Biochemist: A valine sits near the start of a helix, just past an aspartate, offering a greasy side chain beside a charged one. The target is a HIT domain-containing protein from Actinomycetes, possibly just one domain of it, and the binder is a nanobody, numbered sequentially along its chain.

Target: MVSYGEFREVAGEAPDTGPQRPRTPRRPGCPFCLIVCGRAPATVLREWPETIAIRPRHGGVTAGHVLVIPRVHVADVAEDPVVSAATMLRAAELAAEAGDCNVITSRGPSATQTVRHLHLHLVPRAEGDGLLLPWTAVRPAGT

Starting nanobody: EVQLVESGGGLVQAGGSLRLSCVASGIDVRISYLAWYRQPPGNERDWVATIDIVKTNYADSVKGRFTVSRDNAKNTLYLQMNSLEPEDTATYYCWDRLVDIWGQGTLVTVSS

A model of the two together, with the target as the first chain:
């Protein structure tokens, strides 16, 4: 049940101090911030003013697997949708150069996120490559 | 090369209006996350307004007097300032949150 008072209470509040300035080199312990500022090594495949594309450190799950990462530090896809939109724009440009692919991002430990800096996996796909998605998984018998 | 250049500052009497411009190079203002900040003499920078792909937001002190807009063809962000008060005297900066870059600033002086 929604009363008019409840709807009014949750709507329309603007931030008092504006958006937080991103402080990417000042997030010690974030491996992607260190890569972005040049303090940690990575194989950089593409650069944009606001985004970087790198090779996964351990080779990825398929040939051509790319991580697309905003230079500003946000923890996940939900923290700042505008940062996420800009990151997805660059992932889409890369996807246009690839054949069949998935673009995947995870938020939180139940979704297997281990690095708390937004990154989009661009995962090239091929018939018979053996990678499962939630809707292509075969449930084991008795589950 | 990414660059933001502000202009349009100057001296104006209280109650007057000014329009500031922020011309962007090397980024696309259509998908940018841009903001105006101001630094009054001897003080820290204060947030004024933000514009993103969805909407604009304003600091309470400027609501109803200031309007942010963009011109995608000129790759430019504007700040229309009306009903100016001496307290609006500051150097005004534009800032791109996604690239974390500032312009050089443009000085606005509001005389009584």
């Amino acid at each position: 049940m929604v009363s008019y008072g409840e709807f009014r209470e949750v709507a329309g509040e603007a931030p008092d101090t504006g958006p937080q300035r991103p402080r990417t080199p000042r997030r010690p312990g974030c491996p992607f911030c260190l890569i972005v500022c040049g303090r940690a090594p990575a194989t950089v495949l593409r650069e944009w003013p606001e985004t970087i594309a790198i090779r996964p450190r351990h080779g990825g799950v398929t040939a051509g697997h790319v991580l697309v990462i905003p230079r500003v530090h946000v923890a996940d896809v939900a923290e700042d949708p505008v940062v996420s939109a800009a990151t997805m724009l660059r992932a889409a440009e890369l996807a246009a150069e690839a054949g069949d692919c998935n673009v995947i991002t995870s938020r939180g430990p139940s979704a297997t996120q281990t690095v708390r800096h937004l990154h989009l996996h661009l995962v090239p796909r091929a018939e018979g490559d053996g990678l499962l998605l939630p809707w292509t998984a075969v449930r084991p018998a008795g589950t | 090369e990414v660059q933001l250049v502000e202009s349009g500052g100057g001296l104006v009497q209280a109650g007057g209006s000014l329009r500031l411009s922020c011309v962007a190079s090397g980024i696309d203002v259509r998908i940018s996350y841009l903001a105006w900040y101001r630094q009054p003499p001897g003080n820290e920078r204060d947030w004024v307004a933000t514009i993103d792909i969805v909407k604009t937001n304003y600091a309470d002190s400027v609501k109803g007097r200031f309007t942010v807009s963009r011109d995608n063809a000129k790759n430019t962000l504007y700040l229309q300032m009306n009903s100016l008060e001496p307290e609006d005297t500051a150097t005004y900066y534009c800032w791109d949150r996604l690239v974390d870059i500032w312009g050089q600033g443009t000085l606005v002086t509001v005389s009584s």

How do they meet?

Structural biologist: Every structure here is computed, and every verdict on binding is a prediction from a modelled interface, not a measurement. Your valine is the target's V82, and the aspartate is D80. The nanobody's CDR1 and CDR2 cover V82, CDR3 runs from the target's R21 across to E50 and V83, and the framework leans on the loop around P19. Each candidate is compared with the best design so far, the template.

Biochemist: Take W95H with L98Y, in CDR3. W95 rests on the target's R21 and P22, and L98 on E50, V83 and A86.

Structural biologist: The candidate underperforms in silico, with no reliable pose. Histidine offers less surface than tryptophan, and tyrosine may crowd the leucine's spot, but either swap could be responsible.

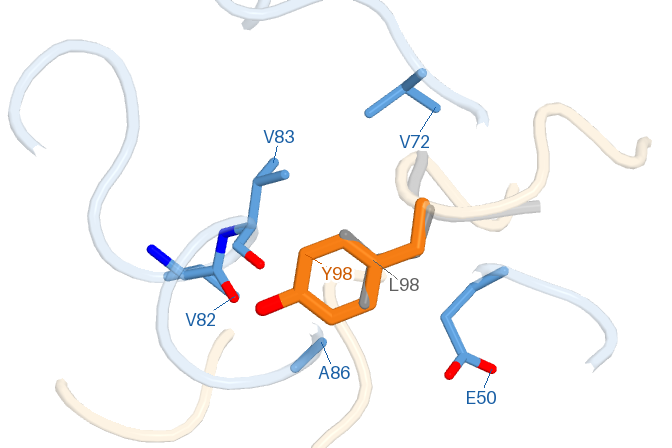
L98Y overlaid on the template's pose near E50, V83 and A86, with the old side chain gray, the new one orange and target residues blue. The close-ups each come from a single predicted structure, whose polar contacts are dashed; only those that persist from model to model count as bonds in the text.

Biochemist: What about Y33F with T50K? Y33 in CDR1 lies against the target's D80 and V82, while T50 in CDR2 grazes P19.

Structural biologist: The modelled interaction gets weaker, and the binder's placement becomes uncertain. Losing a hydroxyl near D80 could matter, as could putting a long, charged side chain beside a proline.

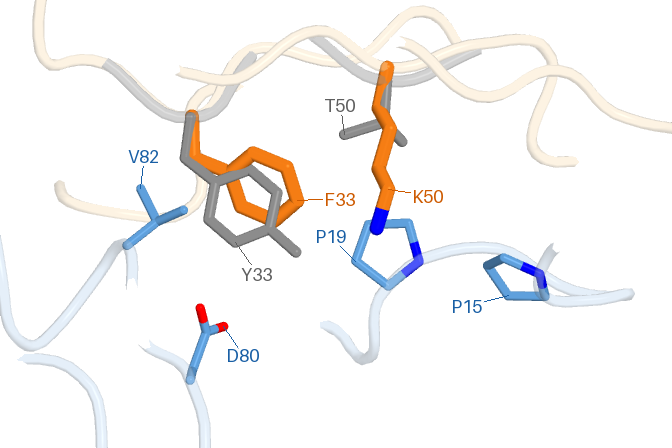
Y33F and T50K overlaid on the template's pose, with target P19, D80 and V82.

Biochemist: And V99Y with D100Y, in CDR3? V99 contacts the target's P49 and E50, and D100 forms a salt bridge with R21 and touches P22.

Structural biologist: This pair underperforms in silico and yields no dependable pose. It removes a charge pair and adds neighbouring bulky rings, and I can't separate those effects.

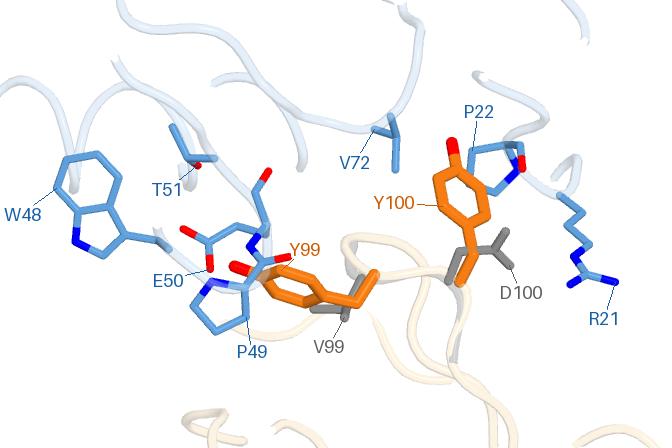
V99Y and D100Y overlaid on the template's pose, with target R21, P22, P49 and E50.

Biochemist: Consider G26S with R97V. G26 in CDR1 brushes the target's P49. R97 in CDR3 hydrogen-bonds to the Q20 backbone and forms a salt bridge with D80.

Structural biologist: The modelled interaction gets stronger, and this becomes the template. S26 still only brushes P49, and V97 just reaches V72. The binder shifts, however, so its D28 pairs with the target's R90, although close to the like-charged E93, and its R30 rests on L89. The gain may come from that repositioning, and this comparison can't credit either swap alone.

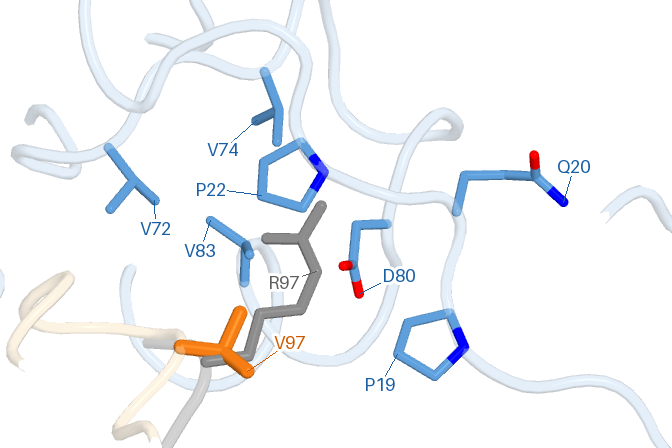
R97V with target Q20, V72 and D80 among the surrounding residues.

Biochemist: How does D52L with L98Y fare? D52 in CDR2 sits against the target's V82, and L98 is the leucine that starts out on E50, V83 and A86.

Structural biologist: Here the modelled interaction gets much weaker, and no convincing pose emerges. Both candidates containing Y98 lose ground, which suggests a poor fit for the ring, though it never appears alone.

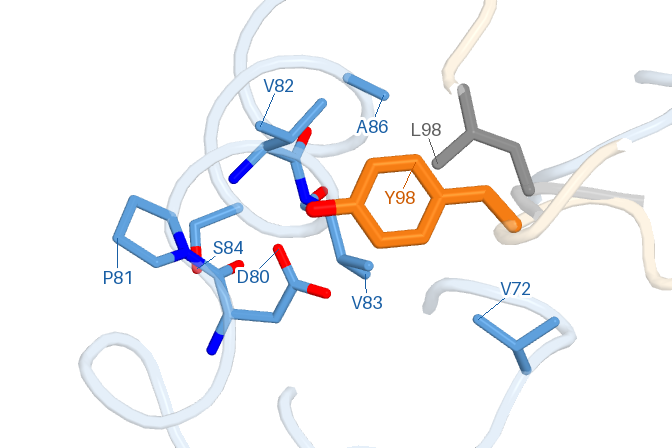
L98Y overlaid on the template's pose, with target V82, V83 and A86.

Biochemist: Then N57E by itself? That CDR2 asparagine makes only glancing contact with the target's D16.

Structural biologist: It outperforms the template in silico and takes its place. The pose moves, but E57 has no persistent partner on the target, so the contacts don't explain the gain.

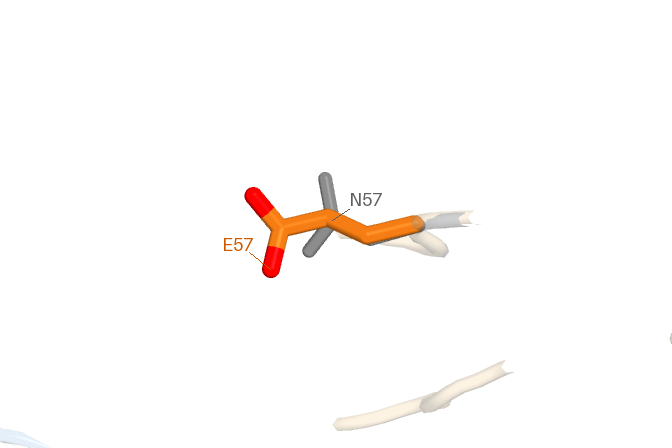
N57E with the old binder overlaid on the new pose, and no target residue near enough to draw.

Biochemist: What happens with I31V and V99F? I31 in CDR1 now nestles against the target's E50, A86 and L89, and V99 lies on P49 and E50.

Structural biologist: The candidate underperforms badly in silico and has no trustworthy pose. Shortening I31 may leave a gap against the helix, while phenylalanine may be too big for position 99.

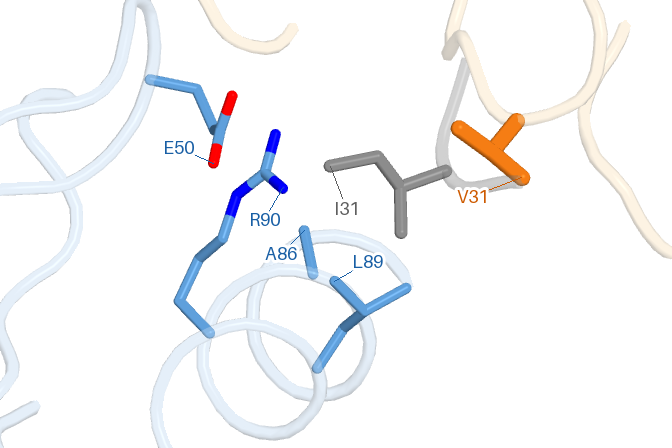
I31V overlaid on the template's pose, with target E50, A86, L89 and R90.

Biochemist: Suppose we pair S26G with V97K. S26 has no regular target contact by now, and V97 skims the target's V72.

Structural biologist: The modelled interaction gets weaker. In the shifted pose, G26 grazes P49 and K97 forms a salt bridge with D80. That attractive-looking charge pair isn't enough to make the combination pay.

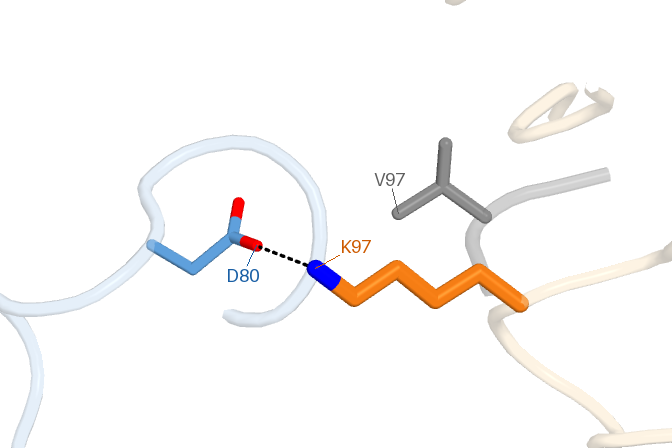
V97K beside target D80.

Biochemist: And S26M with D52F? The serine has no steady partner, and D52 touches the target's V82.

Structural biologist: In silico it underperforms by a wide margin, leaving the pose unresolved. Like leucine earlier, phenylalanine makes position 52 hydrophobic, so that spot may prefer a small polar residue even beside a valine. Both results involve another swap, though.

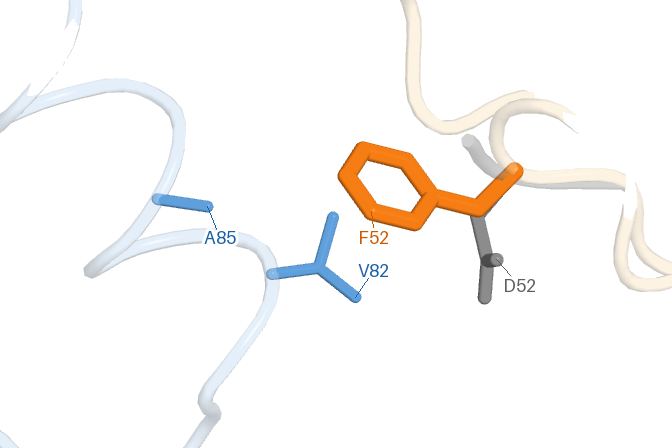
D52F overlaid on the template's pose, with target V82 and A85.

Biochemist: What of I53T with D100N? I53 in CDR2 makes no lasting target contact, and D100 now rests on the target's P22.

Structural biologist: The modelled interaction weakens sharply, with no credible placement. D100 may need its charge near the target's arginine-rich loop, or I53 may support the shape of CDR2. The contacts don't settle it.

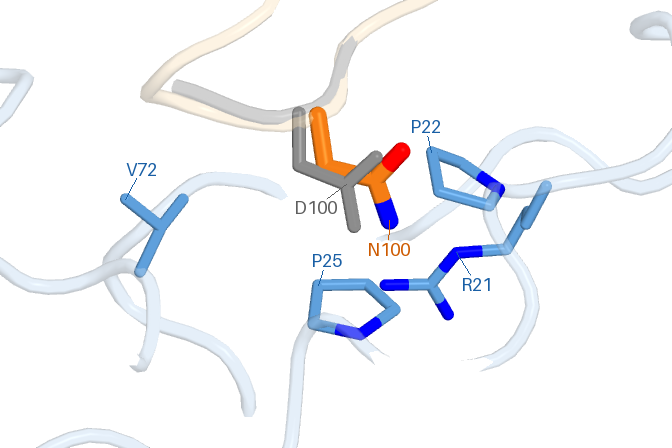
D100N overlaid on the template's pose, with target R21, P22 and P25.

Biochemist: Take Y33Q with V99I. Y33 now hydrogen-bonds to the target's D80 and lies against both D80 and V82. V99 remains on P49 and E50.

Structural biologist: That underperforms heavily in silico, and the binder finds no well-defined position. Glutamine can hydrogen-bond but lacks the ring, whereas the earlier phenylalanine lacks the hydroxyl. Perhaps the site wants both, although the extra bulk of I99 could also be to blame.

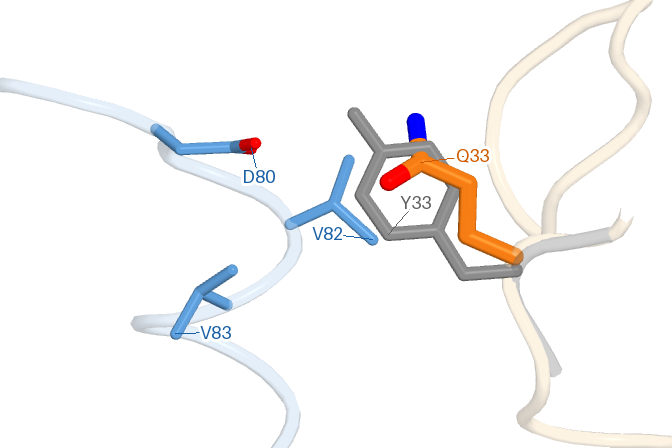
Y33Q overlaid on the template's pose, with target D80, V82 and V83.

Biochemist: What does V97K do alone, replacing that light touch on the target's V72?

Structural biologist: The modelled interaction gets weaker. K97 again pairs with D80 and the binder moves, so its D100 gains a salt bridge with the target's R26 while its W95 loses contact with P22. I infer that reaching D80 from here costs more in overall fit than it returns. Exposed salt bridges often add little, because both charges must give up some water.

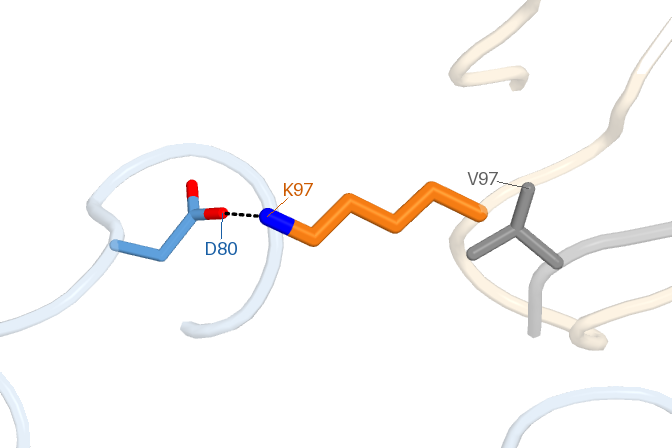
The single swap V97K, with target D80.

Biochemist: And S26G alone, where the serine has no consistent contact with the target?

Structural biologist: The modelled interaction gets far weaker, and no reliable pose remains. Contacts can't explain that, but glycine's flexibility may loosen CDR1. The same swap does less harm alongside V97K, so these effects don't simply add.

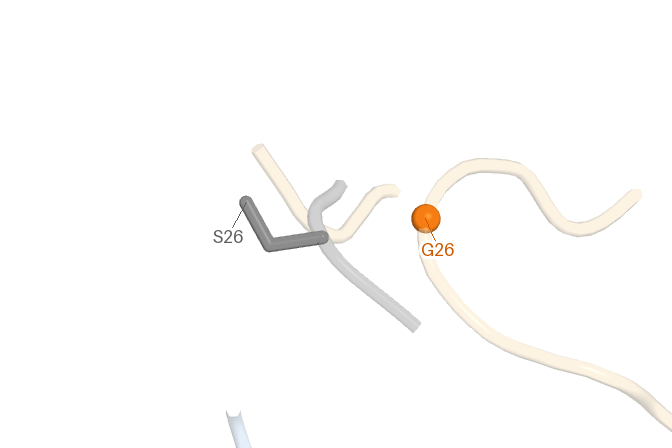
S26G, with no target residue near enough to draw.

Biochemist: How about I31K? The isoleucine lies against the target's E50, A86 and L89.

Structural biologist: It underperforms severely in silico, with no settled pose. Lysine might in principle reach E50, but it brings a charge onto the nonpolar A86 and L89, near R90. This spot probably needs a hydrophobic side chain.

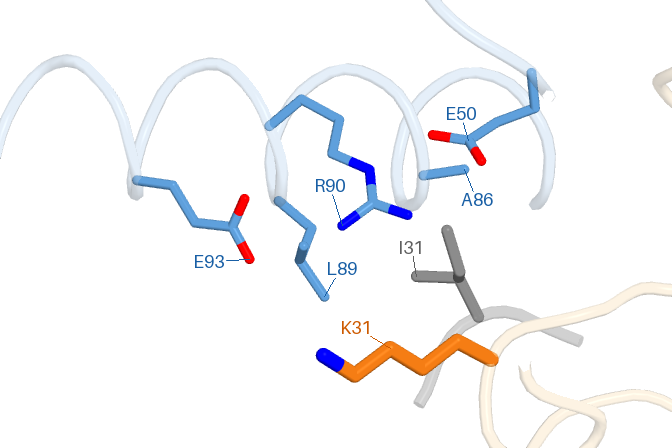
I31K overlaid on the template's pose, with target E50, A86, L89, R90 and E93.

Biochemist: Consider D52N with V54L, both in CDR2. D52 touches the target's V82, and V54 has no stable contact.

Structural biologist: The modelled interaction gets stronger, making this the template. N52 stays on V82, and L54 and I53 join it as the pose adjusts, although L98 leaves A86. Leucine's longer reach may help enclose the valine, and asparagine removes a charge beside it while staying small and polar. Either could contribute.

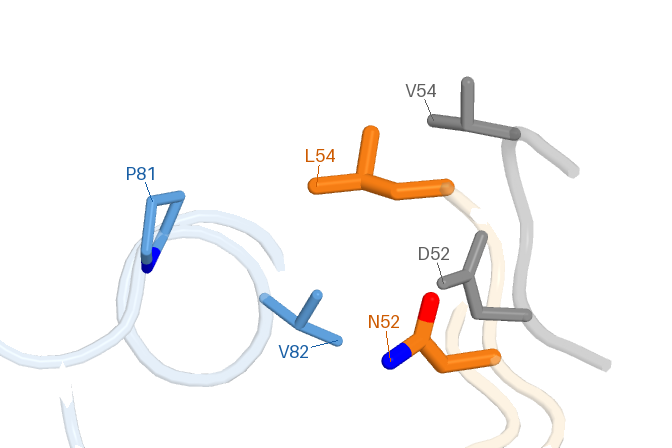
D52N and V54L, with target P81 and V82.

Biochemist: What about N52D with V97R, restoring the starting residues? N52 rests on the target's V82, and V97 only just meets V72.

Structural biologist: The candidate underperforms in silico. D52 keeps the V82 contact, and R97 regains its salt bridge with D80 as the pose shifts. That fits the lysine results, though the restored aspartate may share the blame.

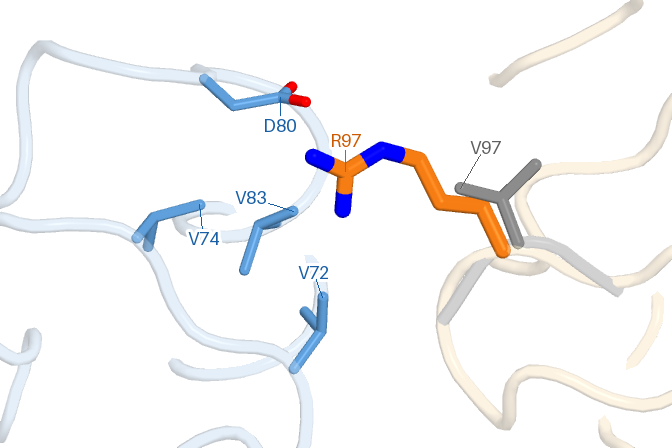
V97R with the old binder overlaid on the new pose, near target V72, V74, D80 and V83.

Biochemist: So which design comes out best overall?

Structural biologist: The one carrying G26S, D52N, V54L, N57E and R97V. It outperforms the start by a large margin in silico, though its predicted interface is only moderately confident.

Final nanobody: EVQLVESGGGLVQAGGSLRLSCVASSIDVRISYLAWYRQPPGNERDWVATINILKTEYADSVKGRFTVSRDNAKNTLYLQMNSLEPEDTATYYCWDVLVDIWGQGTLVTVSS

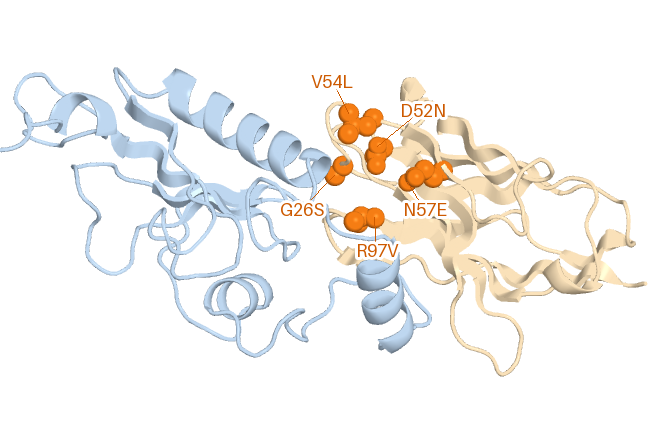
The whole final complex, with the target pale blue, the binder pale orange and the side chains that differ from the start as orange spheres.

Biochemist: What does this target want from a binder?

Structural biologist: The predictions favor surrounding the target's V82 with the binder's Y33, a small polar N52, and hydrophobic I53 and L54, with Y33 also hydrogen-bonding to D80. They favor aliphatic side chains nearby: I31 against E50, A86 and L89, L98 against E50 and V83, and V99 against P49 and E50. The binder's V2 also rests on P49, and its W95 on F7. Charges complete the interface, with the binder's D28, R30 and D100 pairing with the target's R90, E93 and R26 respectively, despite some like-charge neighbours. The binder's S26 and E57 are favored too, without steady contacts.

The clearest things to avoid are lysine at binder position 31, glycine at 26, and a long positive side chain at 97, where valine does better even without a salt bridge to D80. On the weaker evidence of paired swaps, the predictions also favor keeping Y33 and D100, and avoiding aromatic rings at 98 and 99 or large hydrophobic residues at 52.